# Substitutions in a nanobody against an Algimonas MmcQ/YjbR family protein

The starting design is a 116-residue nanobody (VHH), modelled against helices and adjoining loops of its target, an MmcQ/YjbR family DNA-binding protein from Algimonas. Every structure and binding outcome here is computed rather than measured.

Target sequence: MSVNTTTSDAHVHTVAIALTSAFMTEQWMGSHVYKVGDAERFKMFAILSPGQSKLTLKTASPDIADLLIQAGVAERNAHLPRGGWVALKLDLLSPDDVSERLTASHALVAATLPKVIQKKFGLD

Starting nanobody: QVQLVESGGGLVQPRGSLRLSCAASGFTVSSSPMSWYRQAPGKEREMVSTIAHSSRYKNYSDSVKGRFTISRDNAKNTVYLHMNSLKPEDTAVYYCNAVNFHSFPWGQGTQVTVSS

Here is the predicted structure of the unmutated complex.
């Protein structure tokens, strides 16, 4: 059993794009921005900074974000200082752990879309 | 169902040592970061130490650095906090936590009391 497998950018991409109604756009000097919804109505649920081993995503609360940061496995994203967002340090986290956190961020963000959009794409 | 059970606390004299244990069930301790926290009466809970998925990354608060060591035993599905050179200000209830996205499976904690 490998106890030292850490999370790659490719793993993040594969998991994130497989989530319901998820798509990616390249923005902000090459960041991969993962969004839920459609091209007209969407919200970001994750931002991958290629080559920096950092993945920004939404946690369930500012308290959870604070615990991750206190533990040293995440840091604040300066562009998203509130709302329970963190930048996870991918080289400290297992692929399965990151997959669970991506899925949770997607669900949290999808729940804030208009209900019409949620029903249209089966996000409920 | 995830359960984390802390044990190993007790009353010790200053400069004494203790080993705390965090036994997990329903969850593999190597699959996510594991942390120890402590809460003294009238104070906020504070981070003490973290061990990441890679055992090479270990983090300690400044107040315990050099005195405490975190470790993980995958065969026993257990995380330890080895506490040396204990001081009265280390008196607190100690908790372990996996920092799950959906909840914090806080246990009852284990009391450490360092006599003055």
């Amino acid at each position: 059993m490998s106890v030292n497998t850490t999370t790659s950018d490719a793993h993040v991409h594969t998991v994130a794009i497989a989530l319901t109604s998820a798509f990616m756009t390249e923005q902000w000097m090459g960041s991969h921005v993962y969004k839920v919804g459609d091209a007209e109505r969407f919200k970001m649920f994750a931002i991958l900074s290629p080559g920096q081993s950092k993945l920004t995503l939404k946690t369930a609360s500012p308290d959870i974000a604070d615990l991750l940061i206190q533990a040293g496995v995440a840091e604040r994203n300066a562009h998203l200082p509130r709302g329970g967002w963190v930048a996870l340090k991918l080289d400290l986290l297992s692929p399965d752990d990151v997959s669970e956190r991506l899925t949770a961020s997607h669900a949290l963000v999808a729940a804030t879309l208009p209900k019409v959009i949620q029903k249209k794409f089966g996000l409920d | 169902q995830v359960q984390l059970v802390e044990s190993g606390g007790g009353l010790v004299q200053p400069r004494g040592s203790l080993r705390l244990s965090c036994a997990a069930s329903g969850f593999t301790v190597s699959s996510s970061p594991m942390s120890w926290y402590r809460q003294a009466p009238g104070k906020e809970r504070e981070m003490v130490s973290t061990i990441a998925h890679s055992s090479r990354y270990k983090n300690y608060s400044d107040s315990v650095k050099g005195r405490f060591t975190i470790s993980r035993d995958n065969a026993k599905n257990t995380v330890y906090l080895h506490m040396n050179s204990l001081k009265p200000e280390d008196t607190a209830v100690y908790y372990c936590n996996a920092v799950n996205f959906h909840s914090f499976p806080w246990g009852q904690g284990t009391q450490v009391t360092v006599s003055s």

Numbering runs sequentially along each chain, without an antibody scheme. In the binder's CDR1, Pro33 rests on target Val73 and Leu93. In CDR2, Thr50 meets target Ala71, His53 lies along target residues Leu92 to Ser94, and Tyr57 reaches target Gly72 and Leu92. In CDR3, Val99 contacts target Leu67, Leu68 and Arg101, while Phe101 covers target Ala104. Framework residues Tyr37 and Met47 lean on target Leu67 and Gln70, respectively.

All substitutions are in the binder. Each variant is made from, and compared with, the best design so far, called the reference.

1. Binder Pro33 sits on target Val73 and Leu93, and binder Asn100 in CDR3 grazes target Ile64. Do p.Pro33Arg and p.Asn100His compromise predicted recognition? Yes, recognition is compromised. The variant cannot be placed confidently. A long, charged side chain may suit that hydrophobic patch poorly, although either substitution could be responsible.

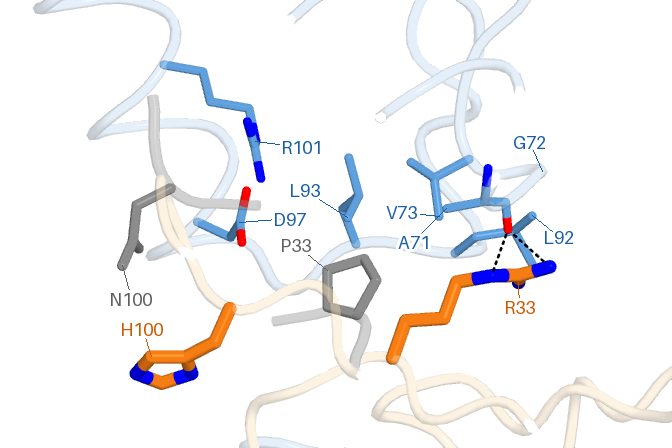
The p.Pro33Arg and p.Asn100His variant near target Val73, Leu93 and Arg101, with old side chains gray, new ones orange and target residues blue. Each close-up shows one of several predicted models, with close polar atoms joined by dashes; the text counts only contacts that most of the models share.

2. Binder His53 lies against target Leu93 and Ser94 and shares a backbone hydrogen bond with target Leu92. Is p.His53Val predicted to improve on the reference? No, it is a large step backward. No reliable pose emerges. Short, branched valine probably cannot reproduce the fit of the flat, polar ring.

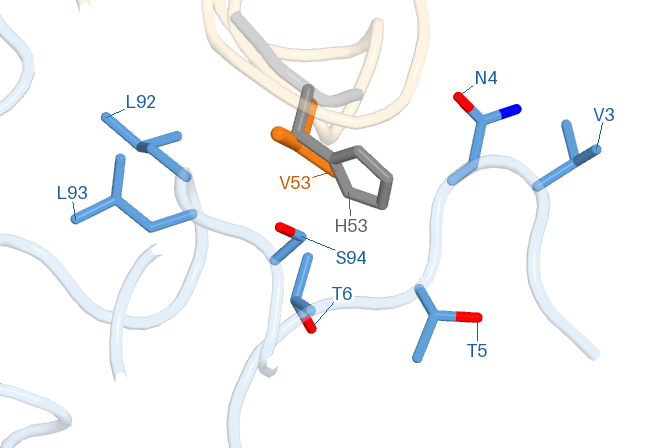
The p.His53Val site with target Leu92, Leu93 and Ser94.

3. Binder Ala52 in CDR2 only brushes target Leu92. Would p.Ala52Arg be expected to bind better or worse? Far worse than the reference. Its placement is uncertain, but a lightly contacting alanine may still occupy a space too tight for arginine.

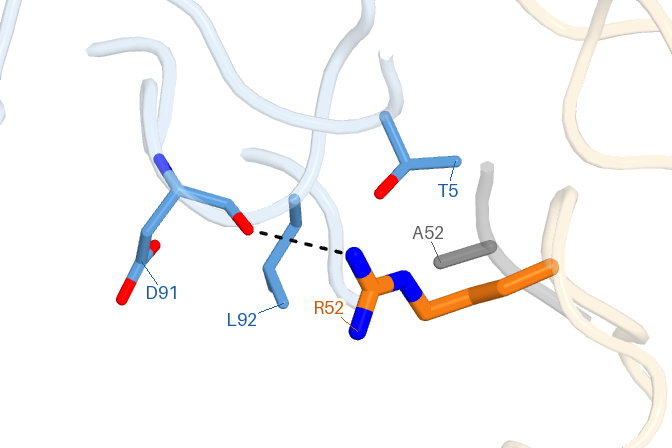
The p.Ala52Arg site with target Thr5, Asp91 and Leu92.

4. Binder Ser54 in CDR2 makes marginal contact with target Asn4. Does p.Ser54Trp reduce predicted binding? Yes, sharply. Without a dependable model of the complex, one can only suggest that the bulky indole crowds the interface or distorts the loop.

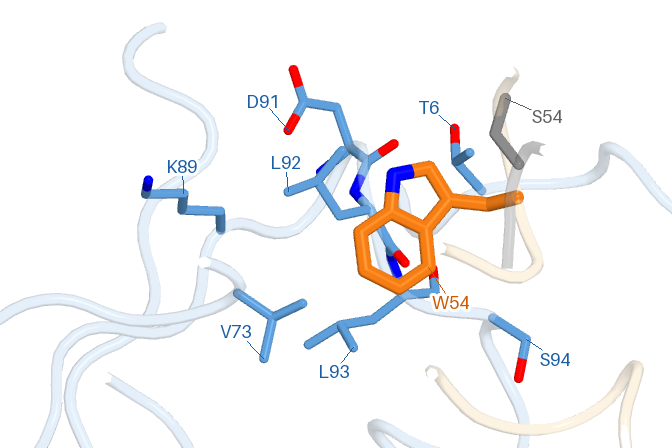
The p.Ser54Trp variant laid onto the earlier pose, near target Lys89, Asp91 and Leu92.

5. Binder Thr50 contacts target Ala71, while binder Tyr57 rests on target Leu92 and hydrogen-bonds to the backbone of target Gly72. Is p.Thr50Phe with p.Tyr57Met predicted to be affinity-enhancing, affinity-reducing or neutral? Strongly affinity-reducing. No convincing arrangement is found. Added bulk at position 50 and loss of the ring at 57 are both plausible causes.

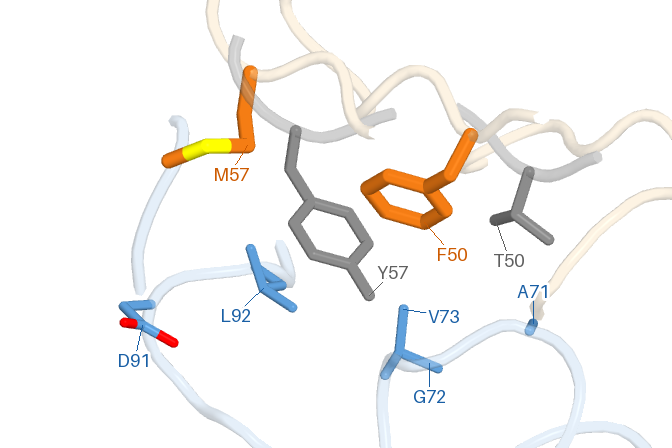
The p.Thr50Phe and p.Tyr57Met sites with target Ala71, Gly72 and Leu92.

6. Binder Ser32 in CDR1 scarcely reaches target Asp97. Does p.Ser32Arg compromise modelled recognition? No, recognition improves, and this variant becomes the reference. The arginine forms a salt bridge with target Glu100. Its length and positive charge likely let it use an acidic helix surface that serine hardly engages.

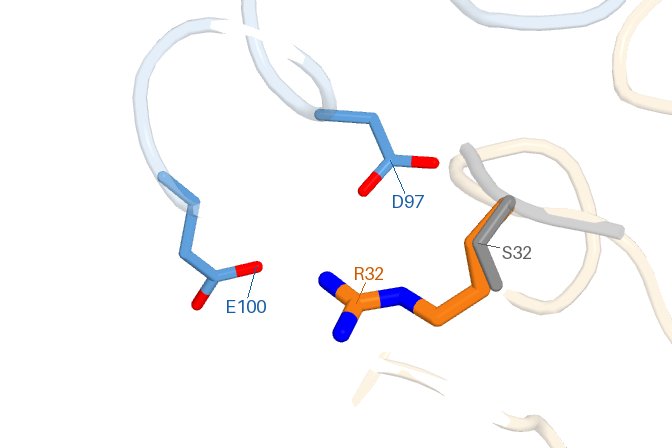
The p.Ser32Arg site with target Asp97 and Glu100.

7. Binder His53 now hydrogen-bonds to the backbone of target Val3 while resting on target Leu93 and Ser94. Nearby, binder Ser55 skims target Asn4. Is p.His53Arg with p.Ser55Gly a predicted improvement? No, it is a major setback. The pose is unresolved. Losing histidine is a reasonable suspect given the valine result, though glycine could also loosen CDR2.

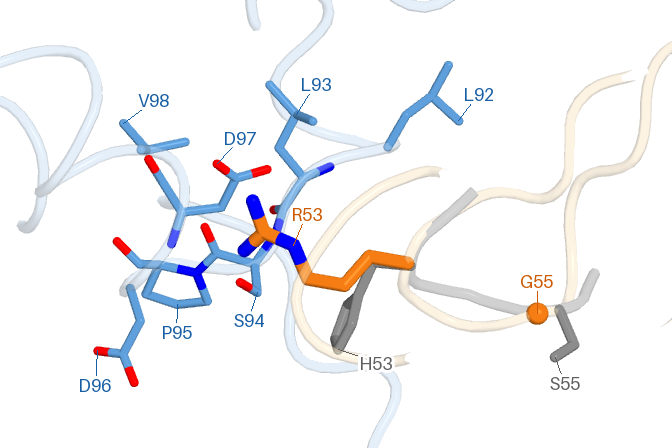
The p.His53Arg and p.Ser55Gly variant laid onto the earlier pose, beside target residues Leu92 to Val98.

8. Binder Val99 nestles against target Leu67 and Leu68, and its backbone hydrogen-bonds to target Arg101. Would p.Val99Arg bind better or worse in the prediction? Much worse. No trustworthy pose results. Burying a charge against these leucines would probably be costly.

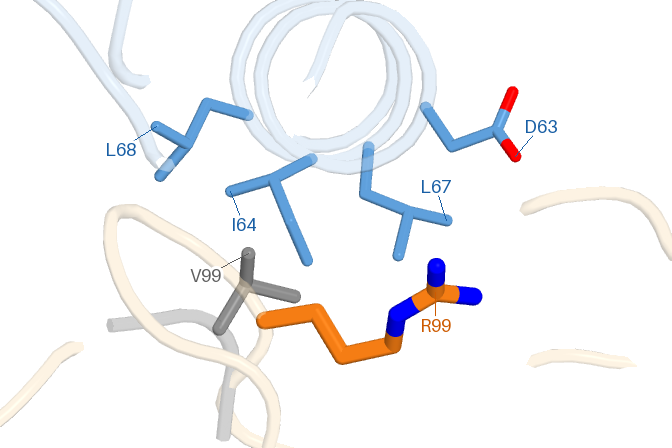
The p.Val99Arg variant laid onto the earlier pose, near target Ile64, Leu67 and Leu68.

9. Binder Ser55 lightly touches target Asn4. Does p.Ser55Thr reduce computed binding? No, binding holds about level, and the reference stays. Threonine finds no consistent target contact, although binder Arg32 gains packing against target Asp97. Position 55 seems peripheral enough to tolerate a conservative change.

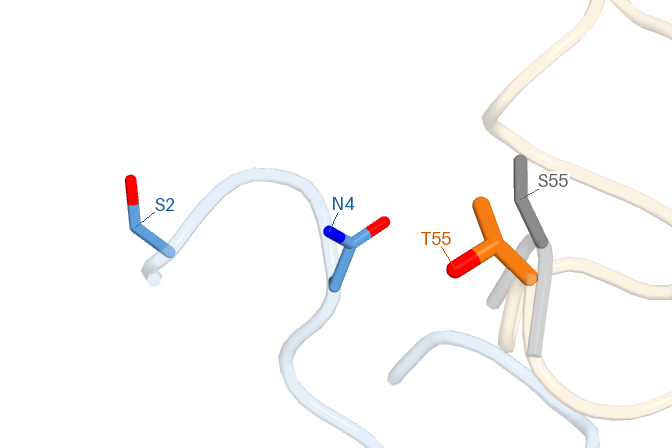
The p.Ser55Thr site with target Ser2 and Asn4.

10. Binder Thr50 touches target Ala71 and hydrogen-bonds to its backbone, while binder Phe101 covers target Ala104. How should p.Thr50Trp with p.Phe101Met be classified for predicted affinity? As strongly affinity-reducing. The complex cannot be modelled with confidence. Another large ring at position 50 suggests crowding, but its effect is not isolated.

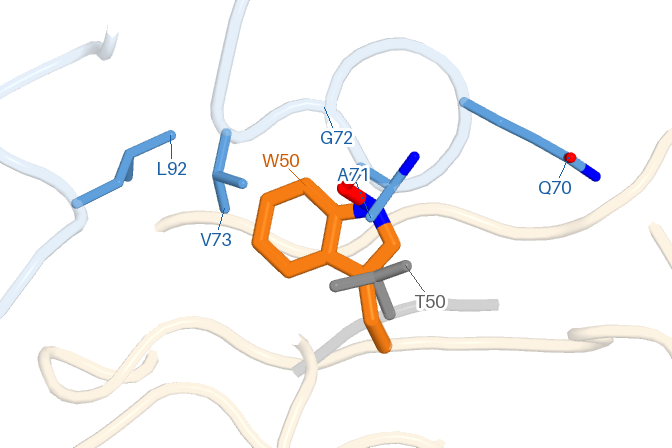
The p.Thr50Trp site with target Gln70, Ala71 and Val73.

11. Binder Ser54 grazes target Asn4, and binder Phe101 rests on target Ala104. Do p.Ser54Asn and p.Phe101Gly compromise predicted recognition? No, recognition improves, and both are carried forward. The asparagine still only brushes target Asn4, but the glycine makes a backbone-to-backbone hydrogen bond with target Ala60. Binder His53 also gains a bond to the backbone of target Leu92. Glycine's flexibility may let CDR3 settle closer, though credit cannot be divided between the substitutions.

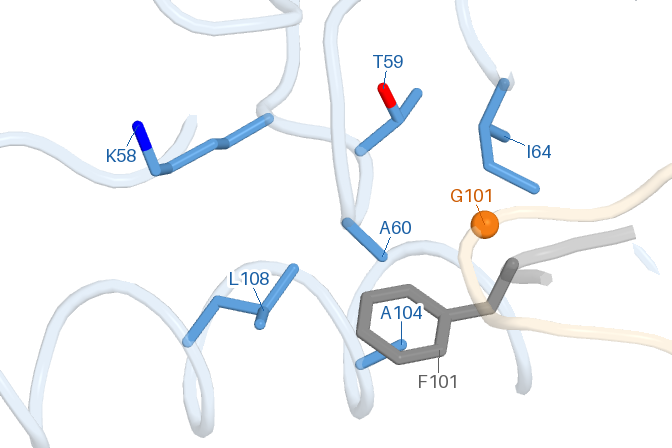
The p.Phe101Gly site with target Ala60, Ile64 and Ala104.

12. Binder Tyr57 leans on target Leu92, and binder Val99 contacts target Leu67, Leu68 and Arg101. Is p.Tyr57Leu with p.Val99Tyr expected to improve on the reference? No, it is a step backward. Both positions keep their partners, the new leucine adds target Gly72, and binder Asn59 gains a hydrogen bond to the backbone of target Ala71. These contacts do not explain the decline.

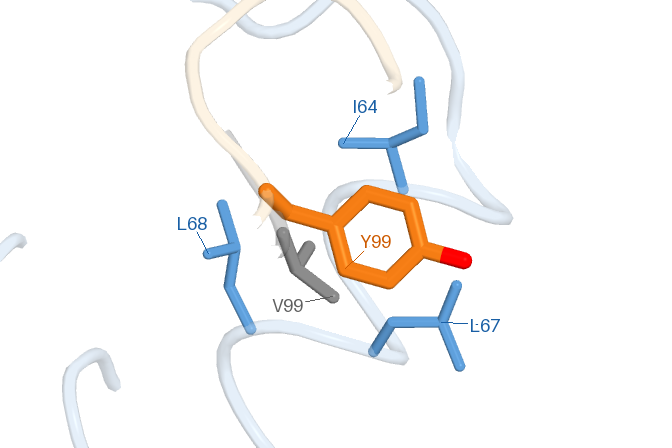
The p.Val99Tyr site with target Ile64, Leu67 and Leu68.

13. Binder His53 hydrogen-bonds to the backbones of target Thr5 and Leu92 and packs along target Leu92 to Ser94. Would p.His53Ser be predicted to bind better or worse? Worse than the reference. Serine retains only faint contact with target Thr5 and Leu92. Polarity alone appears insufficient without the ring's reach and packing surface.

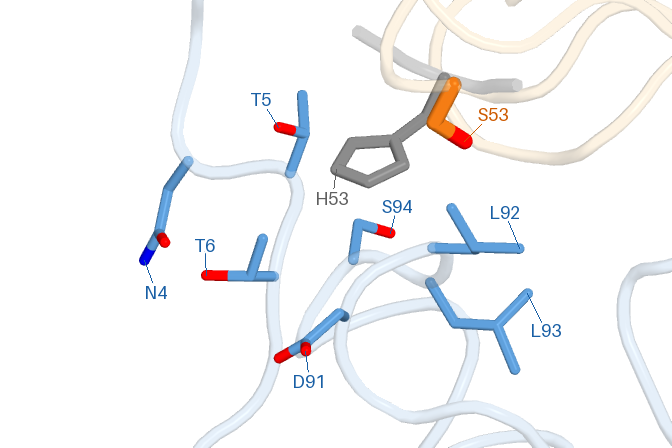
The p.His53Ser site with target Thr5, Leu92, Leu93 and Ser94.

14. Binder Tyr57 lies against target Leu92. Does p.Tyr57Arg reduce modelled binding? Yes, greatly. Arginine keeps that contact, and binder Asn59 gains a hydrogen bond to target Ala71. However, the bonds from binder Tyr37 to target Leu67 and from binder Gly101 to target Ala60 disappear. A flexible, charged replacement for the ring may shift how the whole nanobody sits.

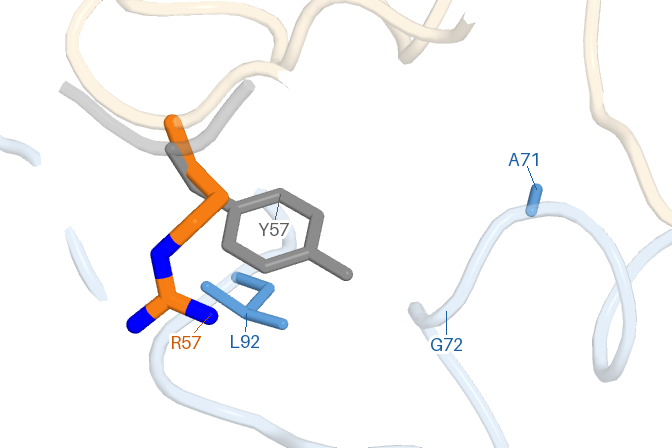
The p.Tyr57Arg site with target Ala71, Gly72 and Leu92.

15. Binder Tyr57 contacts target Leu92, while binder Ser103 in CDR3 skims target Ala60 and Ile64. Is p.Tyr57Phe with p.Ser103Leu computed to be affinity-enhancing, affinity-reducing or neutral? Roughly neutral, so neither is kept. Phenylalanine packs against target Gly72 and Leu92, and leucine against target Ile64 and Leu67. Binder Asn59 gains hydrogen bonds to the backbones of target Gln70 and Ala71, while binder Tyr37 and Thr50 lose theirs to target Leu67 and Ala71. Gains and losses may cancel.

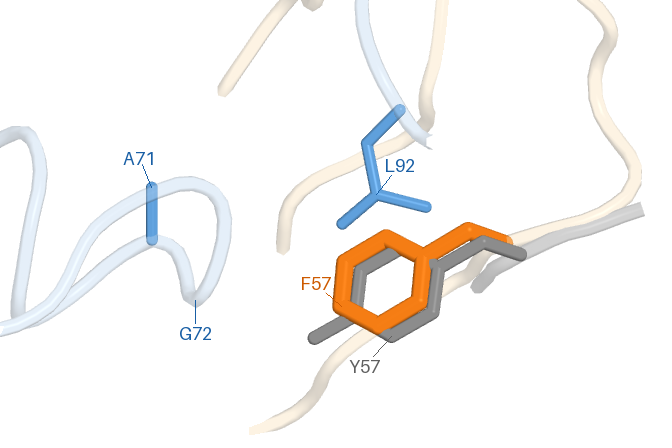
The p.Tyr57Phe site with target Ala71, Gly72 and Leu92.

16. Binder Val99 sits on target Leu67 and Leu68, with its backbone bonded to target Arg101. Does p.Val99Leu compromise predicted recognition? No, recognition improves, giving a new reference. Leucine keeps the backbone bond and packs against target Leu67 and Ala71, while binder Asn59 gains a hydrogen bond to that alanine's backbone. A slightly longer aliphatic side chain probably fits this hydrophobic helix face more fully.

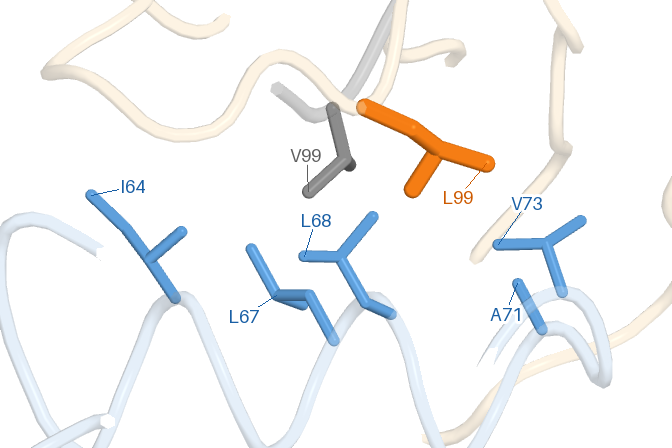
The p.Val99Leu site with target Leu67, Leu68 and Ala71.

17. Binder Pro33 rests on target Val73 and Leu93, whereas binder Phe104 in CDR3 has no stable target partner. Is p.Pro33Ile with p.Phe104Asn a predicted improvement? Yes, and both join the reference. Isoleucine keeps proline's contacts, adds target Leu92 and hydrogen-bonds through its backbone to target Asp97. The asparagine merely grazes target Ala60. Hydrogen bonds form from binder Met47, Tyr57 and Ala98 to target Gln70, Ala71 and Arg101, respectively. Those from binder Tyr37 and Thr50 are lost, as is binder Leu99's contact with target Ala71. Replacing proline frees a backbone NH, which plausibly helps, though neither substitution is tested alone.

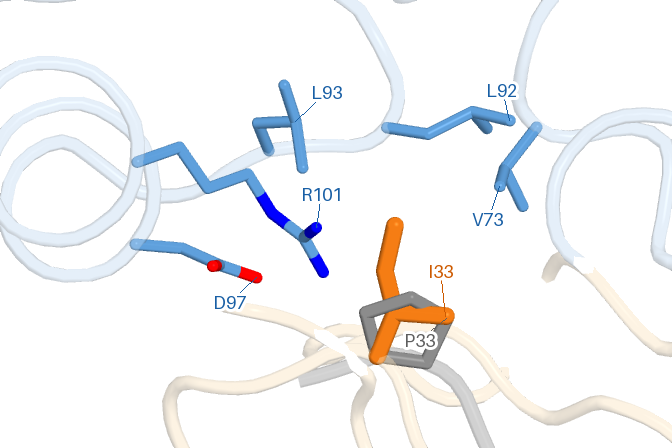
The p.Pro33Ile site with target Val73, Leu92, Leu93 and Asp97.

18. The backbone of binder Ser31 in CDR1 hydrogen-bonds to target Ser94, and binder Thr50 touches target Ala71. Would p.Ser31Arg with p.Thr50Ile be expected to bind better or worse? Worse than the reference. Both keep their contacts, with arginine adding packing and a salt bridge at target Asp96 and isoleucine reaching target Val73. However, binder Tyr57 loses its hydrogen bonds to the backbones of target Ala71 and Gly72, which may outweigh those gains.

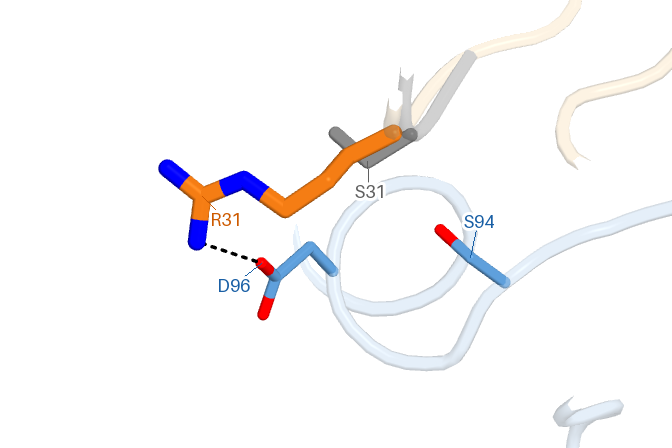
The p.Ser31Arg site with target Ser94 and Asp96.

19. Binder Leu99 now spans target Ile64, Leu67 and Leu68, with its backbone bonded to target Arg101. Does p.Leu99Val reduce predicted binding? Yes, it does. Valine keeps these partners except Ile64. Binder Tyr37 and Gly101 regain hydrogen bonds, but binder Ile33, Ala98 and Asn100 lose theirs to target Asp97, Arg101 and Glu100, respectively. Leucine's extra reach seems to support the surrounding interface too.

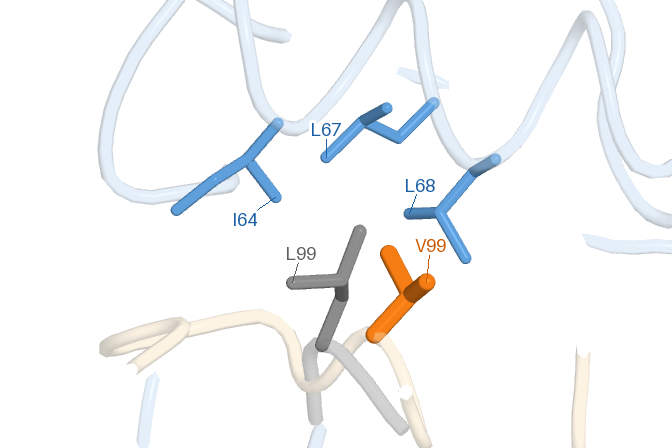
The p.Leu99Val site with target Ile64, Leu67 and Leu68.

The best design overall is variant 17, carrying p.Ser32Arg, p.Pro33Ile, p.Ser54Asn, p.Val99Leu, p.Phe101Gly and p.Phe104Asn. It is predicted to bind far better than the starting design, and its interface is modelled with confidence.

Final nanobody: QVQLVESGGGLVQPRGSLRLSCAASGFTVSSRIMSWYRQAPGKEREMVSTIAHNSRYKNYSDSVKGRFTISRDNAKNTVYLHMNSLKPEDTAVYYCNALNGHSNPWGQGTQVTVSS

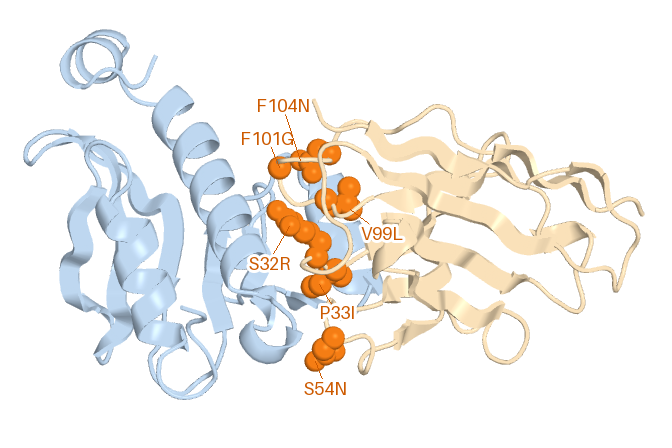
The whole final complex, with the target pale blue, the binder pale orange and side chains that differ from the start as orange spheres.

For this target, the predictions favor medium-sized aliphatic side chains on the hydrophobic patches. Binder Leu99 covers target Ile64, Leu67 and Leu68, supported by framework Tyr37 and Trp106 at target Leu67. Binder Ile33 covers target Val73, Leu92 and Leu93, although its evidence comes from a paired change.

Around these patches, the predictions favor a positive charge at binder position 32 facing target Glu100, histidine at 53 along target Leu92 to Ser94, and an aromatic ring at 57. Hydrogen bonds involving backbone atoms secure target Gln70 to Gly72, Asp97 and Arg101. Binder Asn54, Gly101 and Asn104 accompany improvements, but their individual value is unknown.

The predictions argue against arginine at binder positions 52, 57 and 99, tryptophan at 54, and replacing His53. Paired changes also cast doubt on arginine at 33, tyrosine at 99 and larger side chains in place of Thr50. An added contact, even a salt bridge, may bring no predicted benefit when hydrogen bonds elsewhere are lost.